Mutating a 72-residue minibinder against a Eubacteriales acyltransferase

The target is an acyltransferase from Eubacteriales.

Target sequence: MNVFGLFKRIAIRIKKKIFIKGFKSFDKSSAIGKIGFGDTCEIVGKHNIIIGHNTWIGPNSELLVYDSHFEEKLNSNLSFGDNVRVQCRARITCAGNITIGNDVLFGPDVFVTDHNHGMDPTIEGGYSPRDIIVKDVTIEEGCWVGQRVCVLPGVTIGKHSIIGANSVVTKNIPPYSIAVGSPAKVVKTWDFEKSKWVKVG

Starting binder: SRPPKFTEDEMKELEKIAKGFRKIESAMKKSLEFMEKQGLEETKAYKFLKNLYDSLKKMIAELLNPTLDWNQ

Modelled complex:
Amino acid sequence: MNVFGLFKRIAIRIKKKIFIKGFKSFDKSSAIGKIGFGDTCEIVGKHNIIIGHNTWIGPNSELLVYDSHFEEKLNSNLSFGDNVRVQCRARITCAGNITIGNDVLFGPDVFVTDHNHGMDPTIEGGYSPRDIIVKDVTIEEGCWVGQRVCVLPGVTIGKHSIIGANSVVTKNIPPYSIAVGSPAKVVKTWDFEKSKWVKVG
Amino acid sequence: SRPPKFTEDEMKELEKIAKGFRKIESAMKKSLEFMEKQGLEETKAYKFLKNLYDSLKKMIAELLNPTLDWNQ
Repeated sequence: MNVFGLFKRIAIRIKKKIFIKGFKSFDKSSAIGKIGFGDTCEIVGKHNIIIGHNTWIGPNSELLVYDSHFEEKLNSNLSFGDNVRVQCRARITCAGNITIGNDVLFGPDVFVTDHNHGMDPTIEGGYSPRDIIVKDVTIEEGCWVGQRVCVLPGVTIGKHSIIGANSVVTKNIPPYSIAVGSPAKVVKTWDFEKSKWVKVG
Repeated sequence: SRPPKFTEDEMKELEKIAKGFRKIESAMKKSLEFMEKQGLEETKAYKFLKNLYDSLKKMIAELLNPTLDWNQ
């Protein structure tokens, strides 16, 4: 190892330490990153983000955790557990609590949000971006969230469940379930005795 | 689309660290200049210090690069 290579690695280690220090918690075994040329992640509200062990956030993902909405302060927290894999281009917008459990897999282009604007149609001037309605989101351990799934405010996806690609999850999904569609509906549940997925209804 | 970048406060911290290294760089530069005036460019001591100096300059430049490539 020449002196230049050593000094460069020292600089990069210092920069990594500074970068992850800005997170609420960030385990050094995890990564946020670039794969290949030209791609990166956007992170807002770093100090409200927890990243567990061996978790990987793929390129072009957006982790947007808001400290305030206009004049109102928010108590936002985005938490990733251990062994989470976000393939790429995830968009997570957080104004309250979003919790991603251990061993969760996100396919490409997953959208998760915990807030909406007010939906009163009688307000003069139309719907207002100044109104905010926050409902926590939880994706429990071992879930597989398919590509282009949207997870909407207030949803809990129960452990070890699968959400099929292109689904819109508007209501809680029980554990050990496969849900598909817009809105997502449970179509299969895991049969522990037969060790297979079985149709519901 | 950009590599993850440092916040303003994080860049201030990196600049503070770099300032510390610049003091060492300045001392090395003065030593090299003195040795050059004494005609010592071909000595092992000069060549070693020159290599360290050049490497330190590159390290400081990397510290002040506002983006982080996680895979370097």

No experiment stands behind the structures or binding outcomes described here; all of them are computed predictions.

1. S1K/E10M, applied to the starting binder, yields a variant predicted to bind the target about equally well. Glu10, in the binder's first helix, rests against target Ile18 and forms a salt bridge with target Lys46. Methionine gives up that charge pair, keeps Ile18 and reaches target Phe19 as well. At the binder's N-terminus, Ser1 has no stable partner, and its lysine replacement only grazes target Phe37. Binder Pro3, Pro4 and Phe6 pick up contacts with target Phe37, Glu42 and Ile43, respectively, while Phe6 leaves target Lys15. The gains and losses may simply cancel, and the starting design remains the running best.

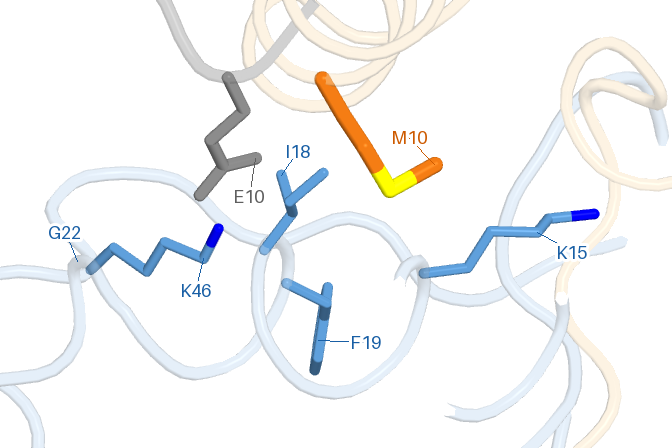
E10M is shown with the old side chain in gray, the new one in orange, and target Lys15, Ile18, Phe19, Gly22 and Lys46 in blue. Only one of the repeated predictions is pictured each time, with dashes for its possible hydrogen bonds; the text counts only contacts that most of the models share.

2. Predicted affinity after L68V/W70P stands above that of the running best. Both positions lie in the binder's C-terminal loop. Leu68 lies against target Lys15, Lys16 and Phe19, whereas the smaller valine touches Phe19 and Ile35. Trp70 spreads over target Lys16, Phe19, Ile20, Phe26 and Ala31, with a backbone hydrogen bond to Lys16, and proline keeps none of this. Elsewhere, binder Glu62 loses target Ile12, but binder Ile17 and Phe21 meet target Ile14, and the backbones of binder Arg2 and target Thr40 form a hydrogen bond. A less bulky tail may let the rest of the binder settle better, though this variant cannot divide the credit between the mutations. Both are carried forward.

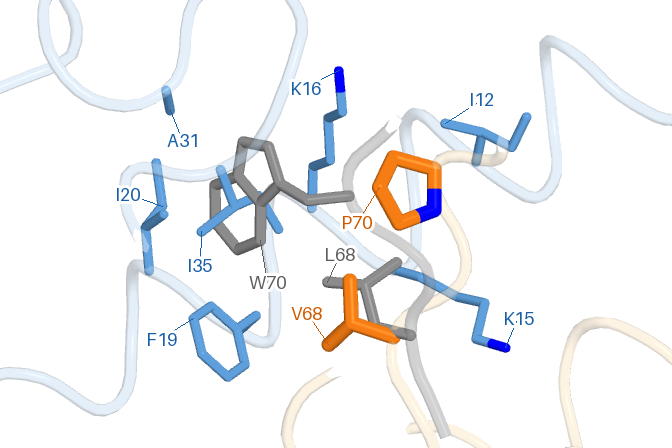
L68V/W70P is shown with target Ile12, Lys15, Lys16, Phe19, Ile20, Ala31 and Ile35.

3. With E62I included, the binder is expected to outbind the running best. Glu62, in the binder's second helix, touches target Ala11 and forms a salt bridge with target Lys15. Isoleucine loses the salt bridge but keeps Ala11 and the backbone hydrogen bond to Lys15, and it adds target Phe4 and Lys8. An aromatic ring, a methyl group and the hydrocarbon stem of a lysine make a largely nonpolar surface, which plausibly suits isoleucine better than a carboxylate. The binder's tail also rearranges: Val68 leaves target Phe19, Pro70 reaches target Ile35, and Asp69 comes near the similarly charged target Asp39. E62I joins the running best.

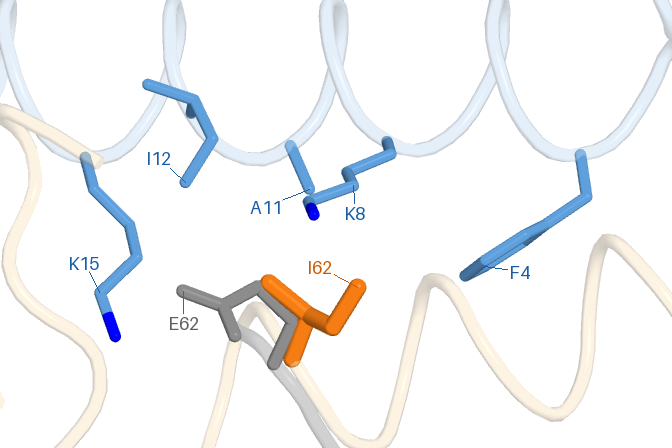
E62I is shown with target Phe4, Lys8, Ala11, Ile12 and Lys15.

4. Modelling L56F against the target places it level with the running best. Leu56, in the binder's second helix, only skims target Phe7, and the larger phenylalanine makes full contact with that ring. One helical turn away, however, binder Leu52 loses its hold on target Val3. The variant appears to exchange one hydrophobic contact for another, and Leu56 stays.

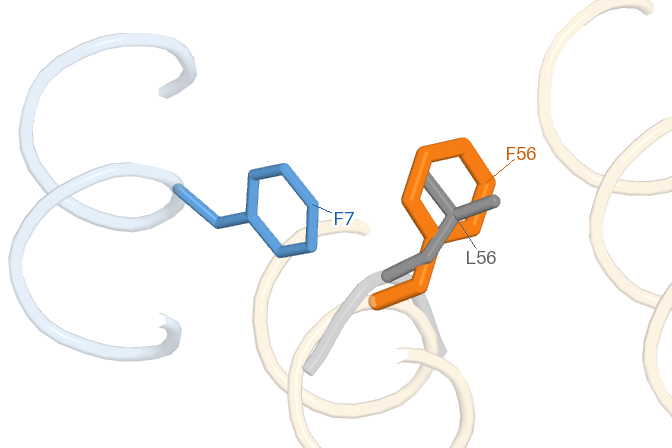
L56F is shown beside target Phe7.

5. P70F yields a binder predicted to be equivalent to the running best. In the current design, binder Pro70 sits against target Lys15, Lys16 and Ile35. Phenylalanine, despite its size, only brushes target Lys15, Ile35 and Phe37. Binder Lys5 and Phe6 gain contacts with target Gly38 and Ile18, while the backbone hydrogen bonds from binder Arg2 to target Thr40 and from binder Val68 to target Lys15 disappear. The ring seems to find no snug place for its extra surface, and the mutation is dropped.

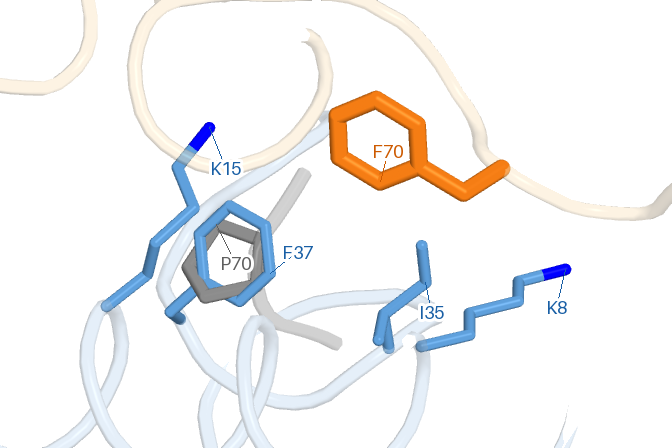
P70F is shown with the old binder laid onto the new pose, near target Lys8, Lys15, Ile35 and Phe37.

6. Computed affinity after P3G is higher than that of the running best. Pro3, in the binder's N-terminal loop, makes glancing contact with target Thr40 and Cys41, and glycine just grazes Thr40. The larger changes occur elsewhere. Binder Pro4 gains target Ile35 and binder Phe6 gains target Ile18, although binder Leu14 loses target Lys15. In the tail, binder Thr67 takes over from Val68 in hydrogen bonding to Lys15, and binder Asp69 no longer sits close to target Asp39. Proline restricts the backbone and glycine frees it, so the benefit may come from letting other residues find better positions. P3G is kept.

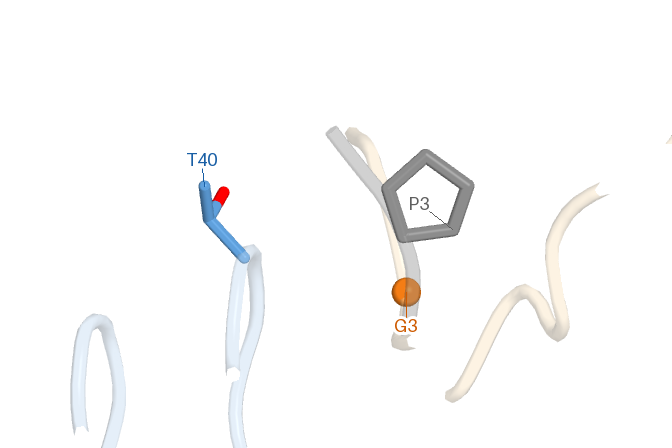
P3G is shown beside target Thr40.

7. As long as R2K is included, the binder is predicted to track the running best closely. Arginine and lysine at this loop position both make only marginal contact with target Asp39, and binder Leu14 regains target Lys15. Swapping one positive side chain for another at a weakly engaged position probably changes little that the target can sense. Arg2 stays.

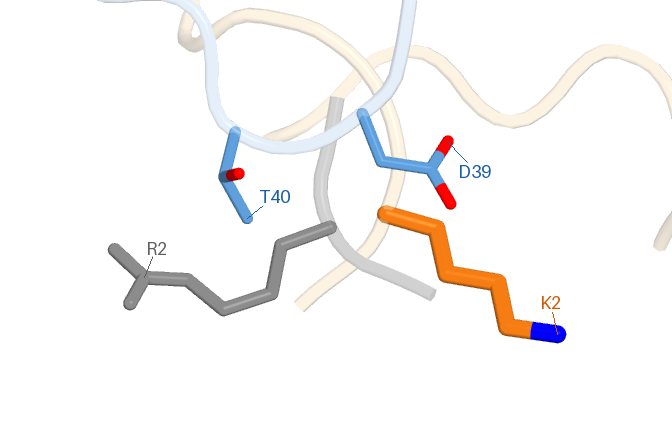
R2K is shown with target Asp39 and Thr40.

8. The prediction for P4V places it far above the running best. Binder Pro4 contacts target Phe19, Ile35 and Phe37, whereas valine lies against Phe19 and Cys41. Next door, binder Gly3 gains a backbone-to-backbone hydrogen bond with target Thr40. Binder Glu10 also adds packing against target Lys46, as does binder Pro70 against target Ile35. Valine is hydrophobic and favors an extended backbone, so it may help the N-terminal loop line up along the target's loop while still covering Phe19. This single mutation accounts for the large predicted gain and is carried forward.

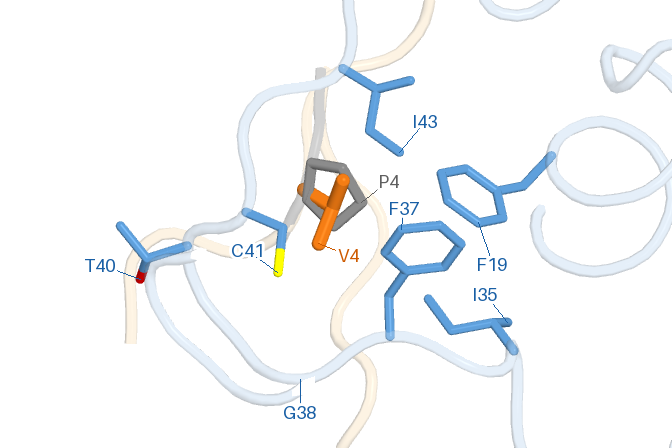
P4V is shown with target Phe19, Ile35, Phe37, Gly38, Thr40, Cys41 and Ile43.

9. E13Y/L63E yields a much looser predicted binder than the running best. In the binder's first helix, Tyr13 keeps the contact that Glu13 makes with target Ile18 but loses the salt bridge to target Lys21. In the second helix, Leu63 covers target Ala11 and Ile14. Glutamate abandons Ile14, touches target Lys8 and Ala11, and forms a salt bridge and a backbone hydrogen bond with target Lys15. The binder shifts on the target, and its N-terminal hydrogen bonds to target Asp39 and Thr40 are lost. Putting a charge on a hydrophobic patch is a plausible cause, though the two mutations are not separated here. Neither is kept.

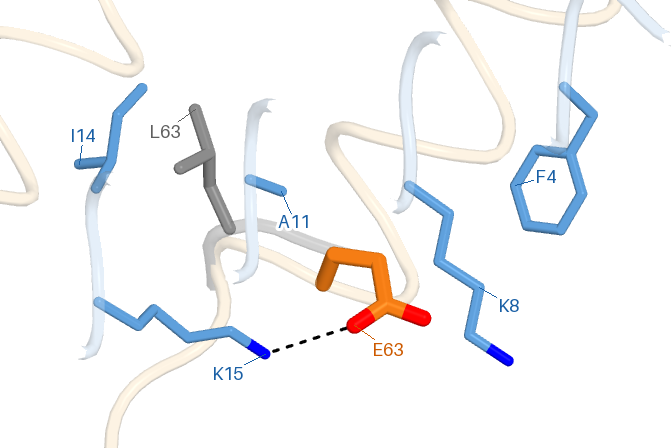
L63E is shown with target Phe4, Lys8, Ala11, Ile14 and Lys15.

10. Modelled affinity after E13R stands level with that of the running best. Arginine reverses the charge at binder position 13, removes the salt bridge to target Lys21 and keeps only a light touch on target Ile18. Meanwhile, binder Met59 gains target Ile10 and Ala11. Either the salt bridge is worth little or the new packing makes up for it. This tolerance also points to L63E as the likelier problem in the previous variant, although arginine is an imperfect stand-in for tyrosine. Glu13 stays.

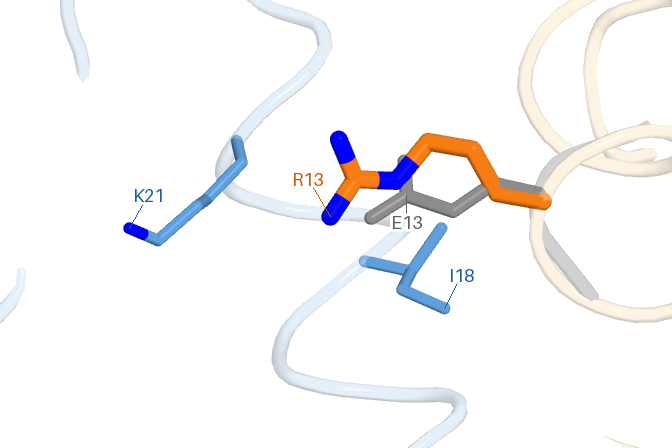
E13R is shown with target Ile18 and Lys21.

11. With G3S/L63F included, the binder is expected to underperform the running best by a wide margin. Binder Ser3 preserves the backbone pairing with target Thr40 but lacks glycine's hydrogen bond to target Asp39. Binder Ser1 also loses Asp39, binder Val4 loses target Cys41, and binder Val68 loses target Phe19. In the binder's second helix, Phe63 touches the same target residues as leucine, Ala11 and Ile14. Serine may disturb the loop, or the ring may fit poorly against the target helix, and the contacts cannot say which matters more. Both mutations are discarded.

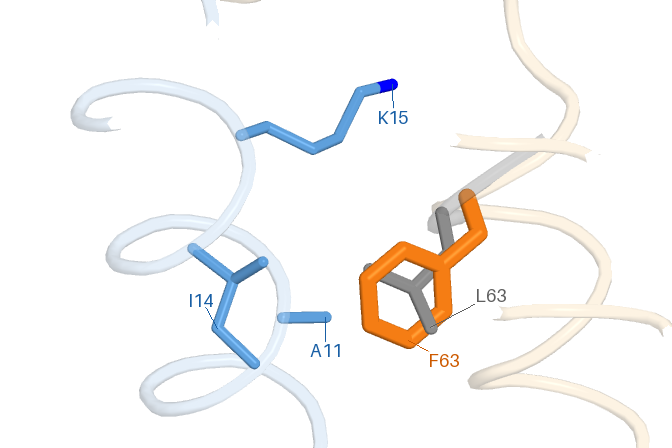
L63F is shown with target Ala11, Ile14 and Lys15.

12. Modelling I62L/V68F against the target puts it below the running best. Binder Leu62 retains target Lys8 and Ala11 and the backbone hydrogen bond to target Lys15, but it misses target Phe4, which isoleucine reaches. Binder Phe68 extends from valine's partner, target Phe19, onto Lys15, Lys16 and Ile35. Binder Arg2 gains a salt bridge to target Asp39, while binder Ser1 loses its hydrogen bond there and binder Pro70 leaves Ile35. The altered branching at 62 or crowding at 68 could be responsible, and the added contacts do not make up the difference. The running best is unchanged.

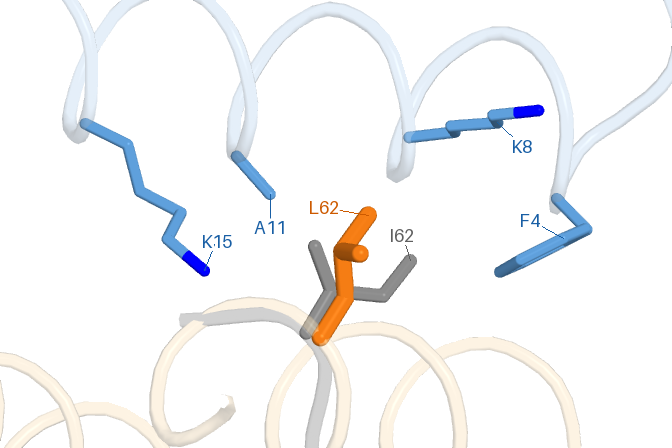
I62L is shown with target Phe4, Lys8, Ala11 and Lys15.

13. F6P/T7S, applied to the running best, yields a variant predicted to bind far more loosely. In the loop leading into the binder's first helix, Phe6 lies across target Lys15, Ile18 and Phe19, and Thr7 leans on target Lys46. Neither replacement holds a lasting contact, and nothing is gained elsewhere. Taking a large ring off that hydrophobic patch is a likely cost, but proline's rigidity and the loss of threonine's methyl group could contribute too. Phe6 and Thr7 stay.

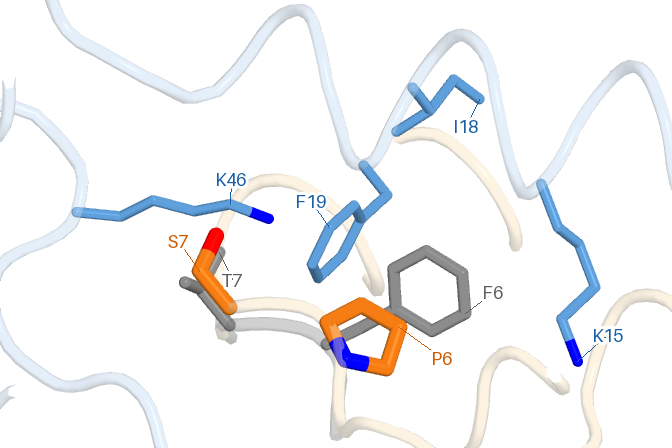
F6P/T7S is shown with target Lys15, Ile18, Phe19 and Lys46.

14. Predicted affinity after F6L/S55Y falls below that of the running best. Binder Leu6 still reaches target Phe19 but no longer Lys15 or Ile18. In the binder's second helix, Ser55 nestles against target Val3, Phe4 and Phe7 and hydrogen bonds to the Phe4 backbone. Tyrosine keeps those neighbors but loses the hydrogen bond. Binder Leu52 and Ile62 also lose target Val3 and Phe4, respectively, as though the bulky ring were holding the helices apart, while binder Val68 gains target Lys15. Either mutation could explain the decline, and neither is carried forward.

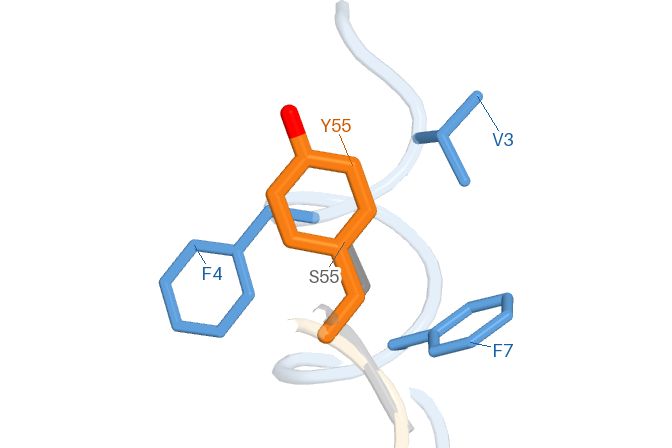
S55Y is shown with target Val3, Phe4 and Phe7.

15. With P70W included, the binder is predicted to fall far short of the running best. Binder Pro70 now rests on the target loop at Ile35, Gly38 and Asp39. Tryptophan returns to its original site on target Lys16, Phe19, Ile20, Phe26 and Ala31. At the other end of the binder, Ser1 and Gly3 lose their hydrogen bonds to target Asp39, and Val4 loses target Cys41. Both ends of the binder use the same target loop, so seating tryptophan may unsettle the N-terminus. Phenylalanine is tolerated here in variant 5, which suggests a problem with tryptophan's placement or this later background more than with aromatic rings in general. Pro70 stays.

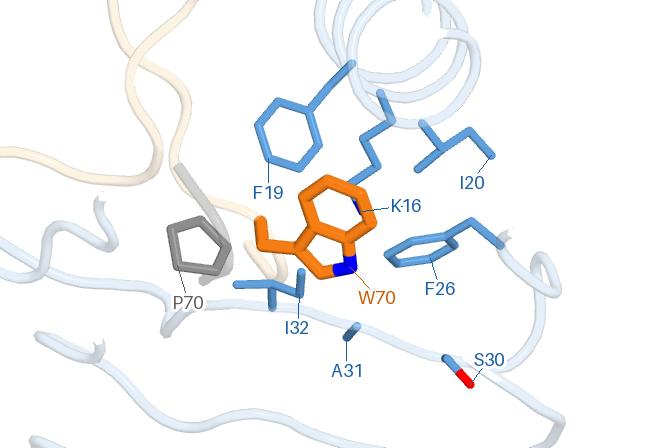
P70W is shown with target Lys16, Phe19, Ile20, Phe26, Ser30, Ala31 and Ile32.

The best design overall is variant 8, which carries P3G/P4V/E62I/L68V/W70P. It is predicted to bind far better than the starting design, and its interface is modelled with confidence.

Final binder: SRGVKFTEDEMKELEKIAKGFRKIESAMKKSLEFMEKQGLEETKAYKFLKNLYDSLKKMIAILLNPTVDPNQ

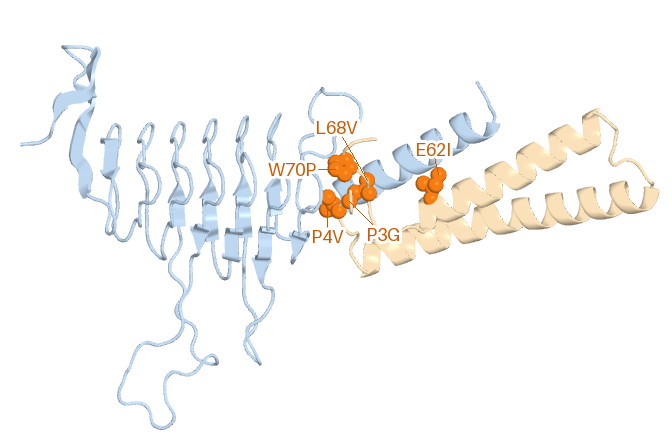
The whole final complex is shown with the target in pale blue, the binder in pale orange, and the side chains that differ from the start as orange spheres.

Against this target, the predictions favor well-fitted hydrophobic cover along its helical N-terminal region. Binder Leu52 and Met59 meet target Val3 and Phe7, and binder Ile62 and Leu63 together cover target Phe4, Lys8, Ala11 and Ile14, with isoleucine preferred to glutamate at 62. A small serine at binder position 55 can hydrogen bond to the target backbone. Farther along, binder Phe6 spans target Lys15, Ile18 and Phe19, supported by binder Leu14 and Val68, while the binder backbone at 62, 65 and 67 hydrogen bonds to Lys15.

At the target loop from Ile35 to Cys41, the predictions favor compact residues and backbone pairing: a flexible glycine at binder position 3, a branched hydrophobic valine at 4, and proline over tryptophan at 70. The salt bridges from binder positions 10 and 13 appear replaceable, and a larger ring at 56 brings no predicted benefit. The clearest things to avoid are proline at 3 or 4 and tryptophan at 70. Paired mutations also argue, less directly, against serine at 3, losing the ring at 6, bulk at 55 or 68, leucine at 62, and a charged or aromatic side chain at 63.